Researcher: The target is a phosphoribulokinase/uridine kinase domain-containing protein from Bacillota.

Target sequence: MEVRKLALEINGEIERLSKEKKSLLIAIDGRSASGKSSLARALCETHGYGLVSMDDFFLRSQQRTSERLSEIGGNIDYERFTEEVLLPLSRGKKVSYRPFNCQVMDFDEEKTLDLPGVVIVEGSYSLHPRFQDYYDLKIFLDLEPERQLNRIEKRNPDKFKDFKDKWIPMEEAYFNGFSIRRIADRVYSTDYCLETE

Starting antibody Fv, numbered sequentially along each chain: VH: EVQLVQSGPEVKKPGASIKVSCRASGYIIMLYAITWVRQAPGQGLEWMGWIHSPFDERNSAQKFQGRVTMTTDTSTSTAYMEVRSLRSDDTAVYYCARIIVDHYDKKYSIYWGQGTLVTVSS VL: DIVMTQSPLSLPVTLGQPASISCRSSRGLPPSDYDNYENWFQQRPGQSPRRLIHNIDNRDSGVPDRFSGSGSRTDFTLKISRVEAEDVGVYYCMQSHDNTRTFGQGTKVEIK

Structure prediction before any mutation:
């Protein structure tokens, strides 16, 4: 299923939900290389939805204690995401947050999000248990492991070993430890999607 | 249940090195932080350091910096701790440990390996 | 590094009676949401250590409620409300405020 066709299907669901609630919060979680970012871009390009990337909410250096890094999903700054994004959205307020930049291990320039009625949160760890009750629609993009590794090798050959040996196993521990696929409202397979870009 | 199985006891001469292994049974341990602690005979506990491989995070006590290397092998779910330039006062039981967090209650527990006796004598 | 000093180093106790162990840090340990500042460990004879208390006063999973921790900044206390025979062993405080960790010297608890 092409990412654009999937975006049309999901937007149909968003339109149905919009009849009952004026503002919506949508999560797109899923496996690396499953097309989460492409789907989120496709949704936002056609409808002007807000977009927040979970990649902006990793821990800073001083937060990376042995205790915190012993938690499943503990690599996420879930306190800051809740305080800067989820709570303002739930209260109908303008969102202003400080994205984390892995290259400098600190904050980048502040991002502001005007409430357009629908906001997409995209990225692995988006369905962390601390966030689950905020979402009106919870989406998981799935991909068979061999296809996942193949796509990553083609896209990011210089980081393939890190994905295979570290980041995918860490994501799998999160997906299994919190039963993320089971709590999602929609699970889509992108095994047969043509690669975009 | 979580189990941490360490390598067996060893006897070393001063100036040698020792590499202690710590393997998880029942799951992939290297996704989480691993802590190393030692205890000399008849003495108290001494924290050595910790490692978190996925983010390349580690730290060690100042007295061990430059002599201690902590590594992991994800394919075998094994953590390693190496002490170089051994001295007689490095004779100790070496433990690996992992913190387990109950995400619902926020209660913590620590799972320990059985310990590895390293004896440094001439 | 922060030095943790325990008192007493040897503590003979009577079954069924309370017991208390003090720990003092060489530097103030202010609270933080992200750190686990002060902890208590028990080591029974011939066994691996067991953590009893984390972050001053939080009991680890499976630790009996007769154990409690308290304190702030430089002064910390472990209390056993009623000593049982299984409580024999060595008890350690540990600071975890900075990037490093430091154990106290240990307090040997023995039945009189």
């Amino acid at each position: 299923m092409e990412v654009r066709k999937l975006a049309l299907e999901i937007n149909g669901e968003i339109e149905r939900l919009s009849k009952e609630k004026k503002s919506l919060l949508i999560a797109i979680d899923g496996r690396s290389a499953s097309g989460k970012s492409s789907l989120a871009r496709a949704l936002c390009e056609t409808h002007g939805y807000g977009l927040v990337s979970m990649d902006d909410f990793f821990l800073r250096s001083q937060q990376r204690t042995s205790e915190r890094l012993s938690e499943i999903g503990g690599n996420i700054d879930y306190e800051r995401f809740t305080e800067e994004v989820l709570l303002p959205l739930s209260r109908g307020k303008k969102v202003s947050y400080r994205p984390f930049n892995c290259q400098v291990m600190d904050f980048d320039e502040e991002k502001t999000l005007d409430l357009p009625g629908v906001v997409i949160v995209e990225g692995s760890y988006s369905l962390h248990p601390r966030f689950q009750d905020y979402y009106d629609l919870k989406i998981f993009l799935d991909l068979e492991p061999e296809r996942q590794l193949n796509r990553i090798e083609k896209r990011n050959p210089d980081k393939f070993k890190d994905f295979k040996d570290k980041w995918i196993p860490m994501e799998e521990a999160y997906f299994n430890g919190f039963s993320i696929r089971r709590i999602a409202d929609r699970v889509y397979s992108t095994d047969y999607c043509l690669e975009t870009e | 249940e979580v189990q941490l199985v360490q390598s067996g006891p060893e006897v070393k001469k001063p100036g040698a090195s020792i590499k202690v292994s710590c393997r998880a049974s029942g799951y992939i341990i290297m996704l989480y932080a691993i802590t190393w602690v030692r205890q000399a005979p008849g003495q108290g506990l001494e924290w050595m350091g910790w490692i978190h491989s996925p983010f390349d995070e580690r730290n060690s006590a100042q007295k061990f910096q430059g002599r201690v290397t902590m590594t992991t092998d994800t394919s075998t779910s094994t953590a390693y701790m190496e002490v170089r330039s051994l001295r007689s006062d490095d004779t100790a039981v070496y433990y690996c440990a992992r913190i387990i967090v109950d995400h619902y209650d926020k209660k913590y527990s620590i799972y320990w390996g059985q310990g590895t006796l390293v004896t440094v004598s001439s | 590094d922060i030095v943790m000093t325990q008192s007493p180093l040897s503590l003979p106790v009577t079954l069924g009676q309370p017991a208390s162990i003090s720990c003092r840090s060489s530097r103030g340990l202010p609270p933080s949401d992200y750190d686990n500042y002060e902890n208590w460990f028990q080591q029974r004879p011939g066994q691996s250590p067991r953590r009893l208390i984390h972050n001053i006063d939080n009991r680890d999973s499976g630790v009996p409620d007769r154990f409690s921790g308290s304190g702030s900044r430089t002064d910390f206390t472990l209390k056993i409300s009623r000593v049982e025979a299984e409580d024999v062993g060595v008890y350690y405080c540990m600071q975890s405020h900075d990037n490093t960790r430091t154990f106290g010297q240990g307090t040997k608890v023995e039945i009189k």

Modeller: All structures and binding changes here are computed predictions, with no measurement to confirm them.

Researcher: What does the first step, VH H52->L with VL D35->S, do?

Modeller: The variant is predicted to bind much more weakly. VH H52, in CDR-H2, rests against target L69, while VL D35, in CDR-L1, only grazes target T65. Leucine might seem a natural partner for L69, but the variant has no reliable placement on the target, so its contacts are unknown. The starting design remains the current lead.

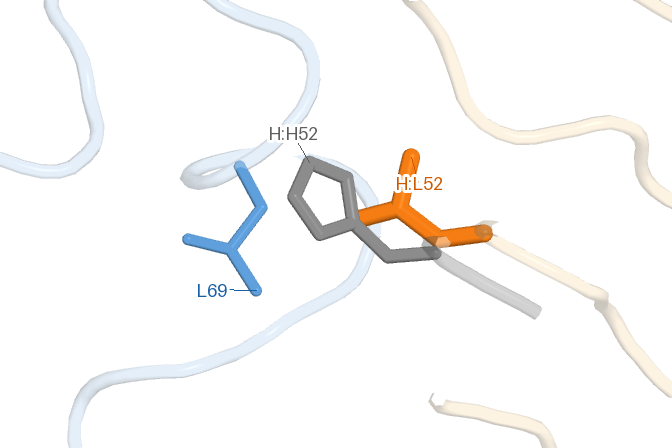
VH H52->L beside target L69, with the old side chain gray, the new one orange and the target blue. In every panel, a dashed line is a polar contact in that particular model; the text goes by what most predictions agree on, which may be fewer bonds.

Researcher: And VH Y32->Q with VL D35->P?

Modeller: Predicted binding is about the same, so neither is kept. In CDR-H1, VH Y32 lies against target S70 and I72, and glutamine retains only S70. The VL proline makes no lasting contact. New hydrogen bonds may compensate: from the VH A33 and S53 backbones to target S70 and K166 respectively, and from VH H52 to the target L69 backbone.

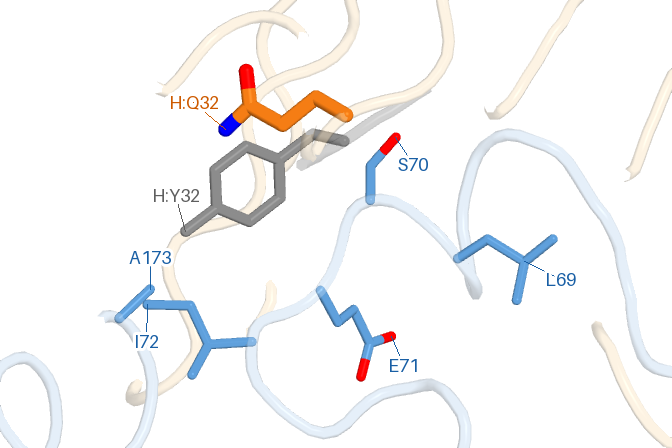
VH Y32->Q near target L69, S70, E71, I72 and A173.

Researcher: What about VH L31->E with VH Y32->R?

Modeller: Much weaker binding is predicted, with no dependable binding orientation. VH L31 normally meets P169 and M170, a nonpolar patch on a target helix. Burying a charge there would probably be costly, though the arginine could also be responsible.

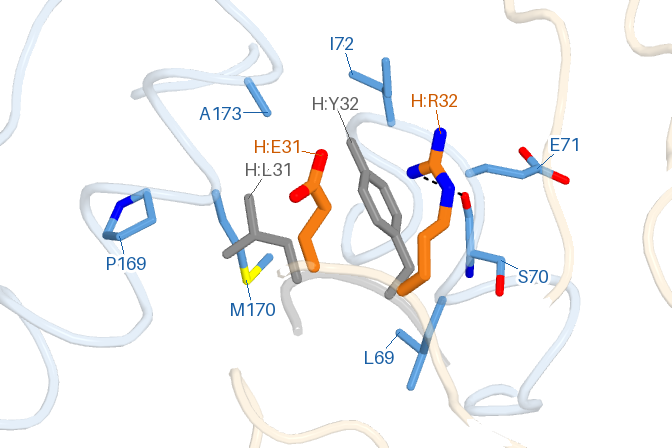
VH L31->E and Y32->R near target S70, I72, P169 and M170.

Researcher: How does VH Y32->K with VH W50->S fare?

Modeller: This pair is also predicted to bind much more weakly, and its position is uncertain. VH W50, in CDR-H2, spans target T65, S66 and L69, a surface that serine is probably too small to cover. Lysine also removes the ring facing target S70 and I72.

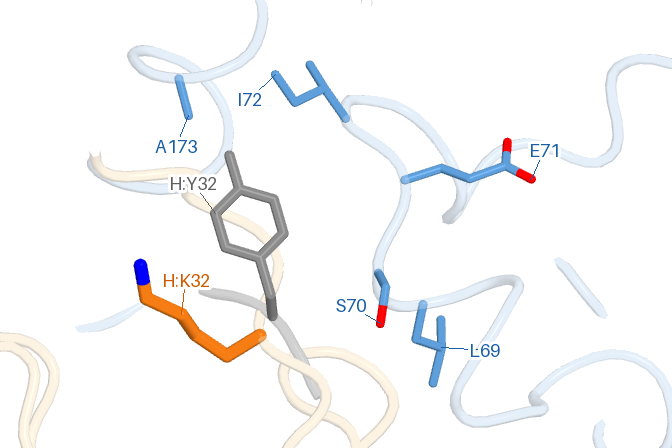
VH Y32->K near target S70 and I72, with the variant laid onto the earlier design's pose.

Researcher: What happens with VH D56->E alone?

Modeller: It is predicted to bind more weakly. Both acids form a salt bridge from CDR-H2 to target K166, but the neighboring VH F55 gives up target M170 and gains R64. The longer side chain may shift the loop away from useful nonpolar packing.

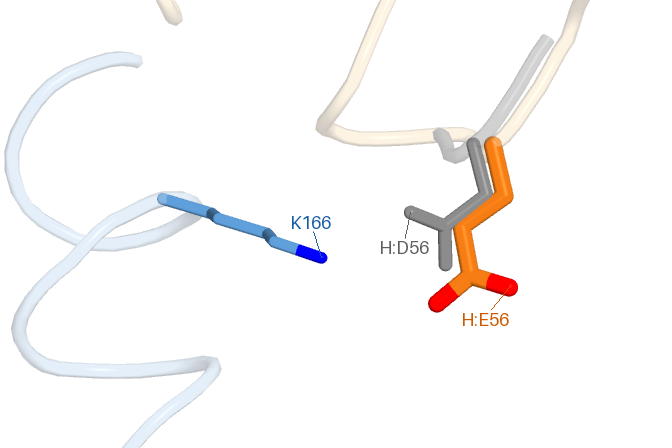
VH D56->E beside target K166.

Researcher: And VL Y37->K?

Modeller: This variant is predicted to bind more tightly and becomes the current lead. Neither residue at this CDR-L1 position holds a contact with the target. Nearby VL Y34, however, now lies against target Q63 and hydrogen-bonds to it, which suggests an indirect effect through the loop's shape.

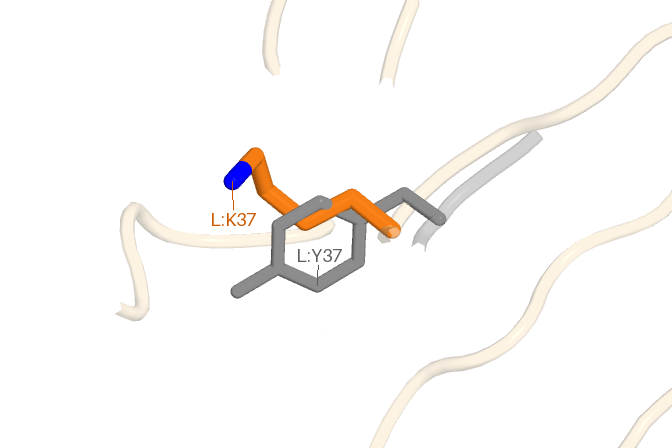
VL Y37->K, with no target residue close enough to be drawn.

Researcher: What comes of VH P54->L with VL N99->A?

Modeller: Predicted binding is essentially unchanged, so the current lead stays. In CDR-H2, proline touches target M170, while leucine also reaches K166 and W167. In CDR-L3, alanine drops the asparagine's faint contacts with target R64, T65 and S66. The hydrogen bonds from VH A33 and H52 appear again, but VH Y32, W50 and I99 lose target I72, L69 and S70 respectively. Gains and losses seem to cancel.

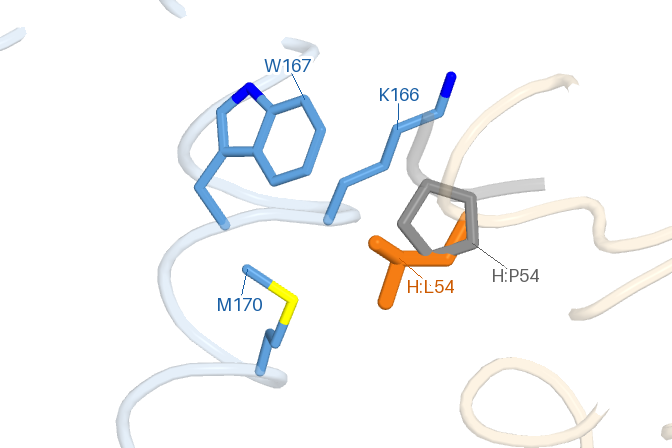
VH P54->L near target K166, W167 and M170.

Researcher: What about VH W50->F with VH H52->D?

Modeller: The prediction is much weaker binding, without a trustworthy model of the complex. Both original residues touch target L69. A smaller ring and a charge beside that leucine could each hurt, and this step cannot separate them.

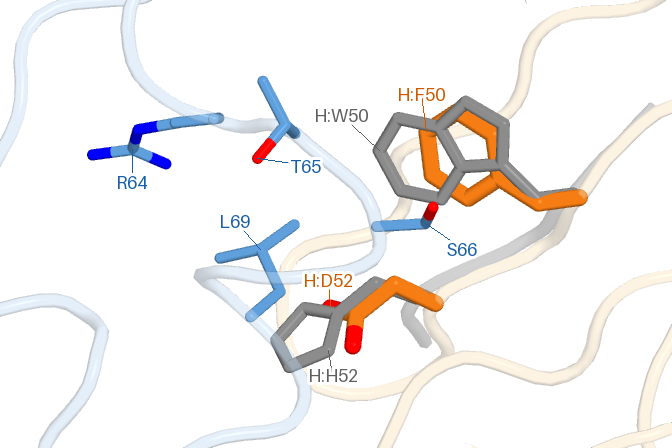
VH W50->F and H52->D near target R64, T65, S66 and L69.

Researcher: And VH Y32->N with VH H52->L?

Modeller: It is predicted to bind much more weakly, again with no clear placement. In the current lead, VH Y32 covers target S70, E71 and I72, and VH H52 meets L69. Since glutamine was tolerated at VH 32, suspicion falls on losing the histidine, whose ring can both pack and hydrogen-bond. It is never replaced alone, though.

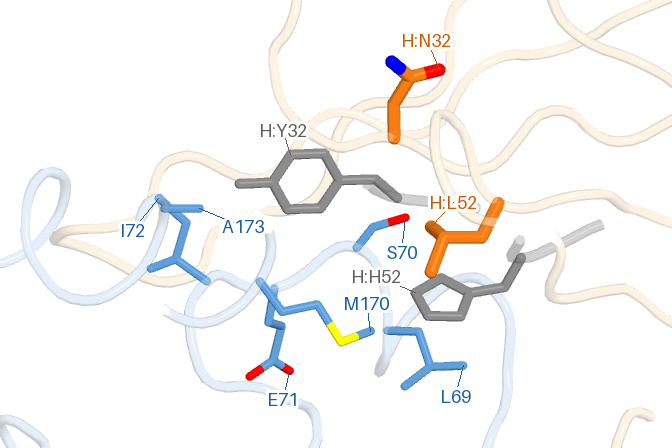
VH Y32->N and H52->L near target L69, S70, E71 and I72.

Researcher: How about VH Y108->F with VL Y34->P?

Modeller: Together they are predicted to bind more weakly. VH Y108, in CDR-H3, touches target E67, and phenylalanine does not. Proline at VL 34 loses both the packing and the hydrogen bond with target Q63, and VH Y32 lets go of target I72. Either tyrosine's hydroxyl may be useful on this polar surface.

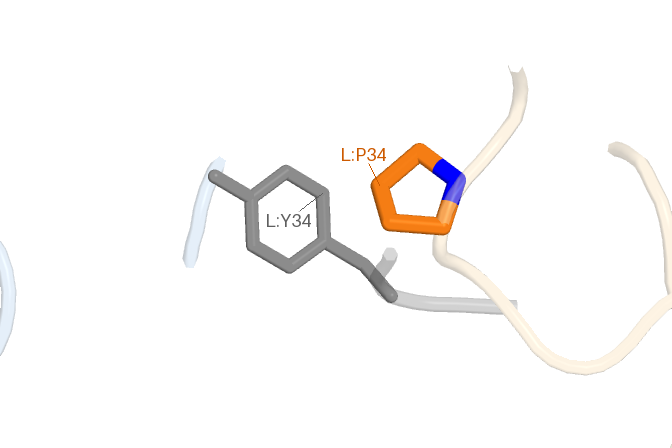
VL Y34->P, with the old binder laid onto the new pose and no target residue close enough to be drawn.

Researcher: What do VL D35->E and VL N36->D do?

Modeller: The variant is expected to bind more weakly. VL E35 makes fuller contact with target T65, and VL N99 also settles against it. But VL N36 hydrogen-bonds to target E67, and aspartate trades that bond for a nearby like charge. Repulsion plausibly outweighs the added packing.

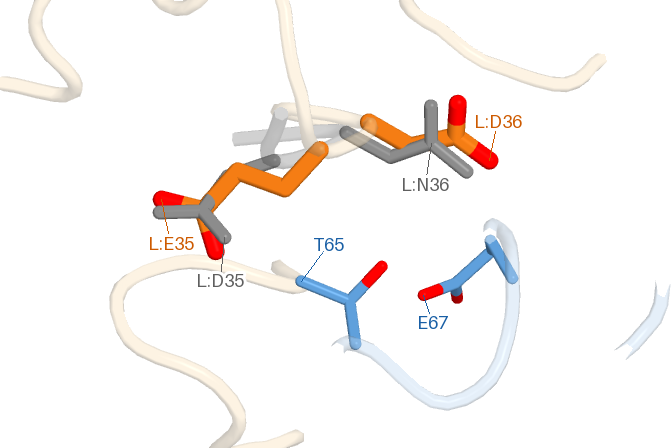
VL D35->E and N36->D near target T65 and E67.

Researcher: And VH L31->M with VH Y104->G?

Modeller: Binding is predicted to be much weaker. Methionine keeps the leucine's contacts with target P169 and M170. In CDR-H3, VH Y104 rests against target F178, which glycine scarcely reaches. Losing that aromatic contact and loosening the loop is the likelier cause, though it is not isolated.

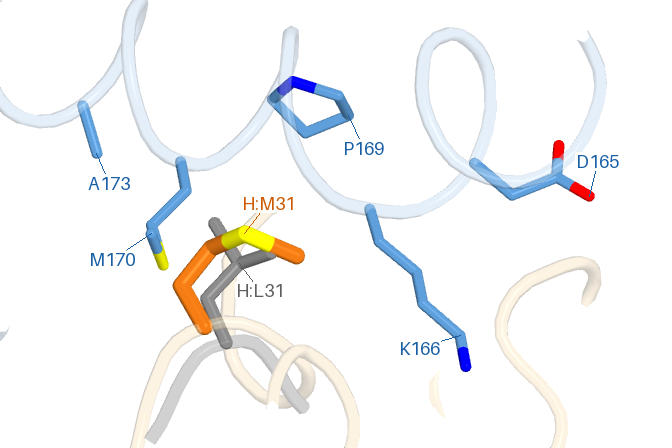
VH L31->M near target K166, P169, M170 and A173.

Researcher: What about VH P54->G with VL N99->R?

Modeller: This pair is predicted to bind more tightly, and both replacements enter the current lead. Glycine gives up the proline's packing and merely brushes target K166, W167 and M170. Arginine only skims target S61, Q62 and R64.

Elsewhere, VH M30 gains target K166 and M170, and VH H52 hydrogen-bonds to the target L69 backbone. Lost are VH Y32's contact with target I72, VH I99's with S70, and VL Y34's hydrogen bond to Q63. Glycine may let the neighboring loops settle better, but either replacement could be responsible.

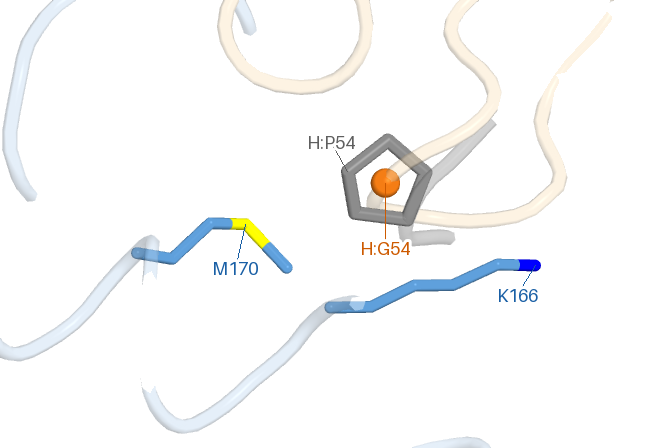
VH P54->G near target K166 and M170.

Researcher: How does VH G54->L with VH Y104->V compare?

Modeller: It is predicted to bind more weakly. Leucine fills in against target K166, W167 and M170, and VH F55 gains W167, but VH M30 loses M170. Valine keeps target F178 but not the tyrosine's contact with P129. As in the earlier step with leucine at VH 54, extra contact there brings no net predicted gain.

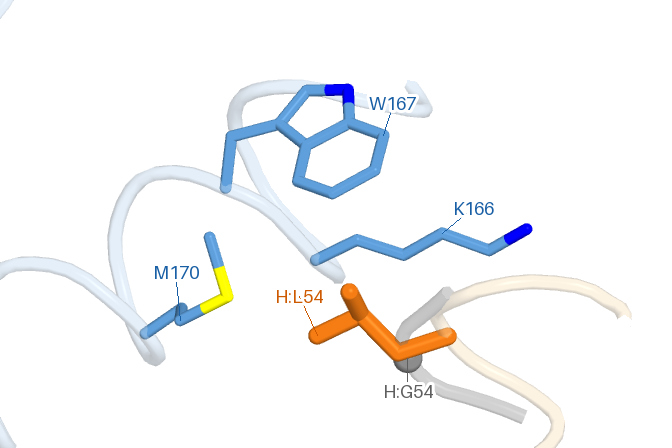
VH G54->L near target K166, W167 and M170.

Researcher: And VH M30->I with VH I99->P?

Modeller: Tighter binding is predicted, making this the current lead. In CDR-H1, isoleucine keeps the methionine's contacts with target K166 and M170. In CDR-H3, proline gives up target E67 and only lightly meets S66 and S70. The contacts do not explain the gain, although both new residues are less flexible and might hold their loops in shape.

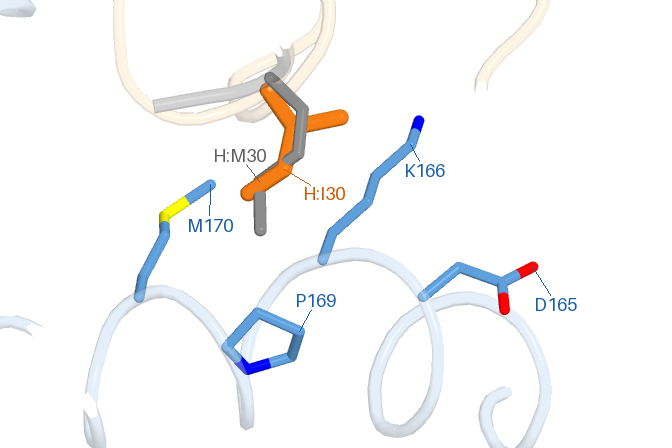
VH M30->I near target D165, K166, P169 and M170.

Researcher: Which design is best overall?

Modeller: That one, carrying VH M30->I, P54->G and I99->P with VL Y37->K and N99->R. It is predicted to bind much more tightly than the start, with a confidently modelled interface.

Final sequences: VH: EVQLVQSGPEVKKPGASIKVSCRASGYIIILYAITWVRQAPGQGLEWMGWIHSGFDERNSAQKFQGRVTMTTDTSTSTAYMEVRSLRSDDTAVYYCARPIVDHYDKKYSIYWGQGTLVTVSS VL: DIVMTQSPLSLPVTLGQPASISCRSSRGLPPSDYDNKENWFQQRPGQSPRRLIHNIDNRDSGVPDRFSGSGSRTDFTLKISRVEAEDVGVYYCMQSHDRTRTFGQGTKVEIK

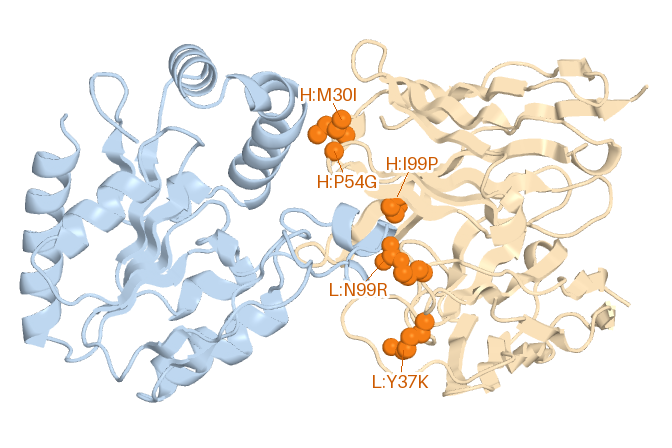
The whole final complex, with the target pale blue, the binder pale orange and side chains that differ from the start as orange spheres.

Researcher: So what does this target want from a binder?

Modeller: The predictions favor rings around target L69: VH W50, H52 and F55, with the histidine also hydrogen-bonding to its backbone. Target M170 suits nonpolar partners such as VH I30 and L31, and target F178 suits the aromatic VH Y104. Polar contacts complete the interface: VH E57 and VL R101 form salt bridges with target R64 and E67, VH H103 hydrogen-bonds to E71, and the VH A33 and S53 backbones bond to S70 and K166. Glycine at VH 54, proline at VH 99, lysine at VL 37 and arginine at VL 99 belong to the favored combination despite little direct contact.

Mostly on the evidence of paired replacements, the predictions disfavor shrinking VH W50 or Y104, replacing VH H52, putting charges at VH 31 and 32, and placing an acid beside target E67. Even lengthening VH D56 to glutamate is predicted to weaken binding.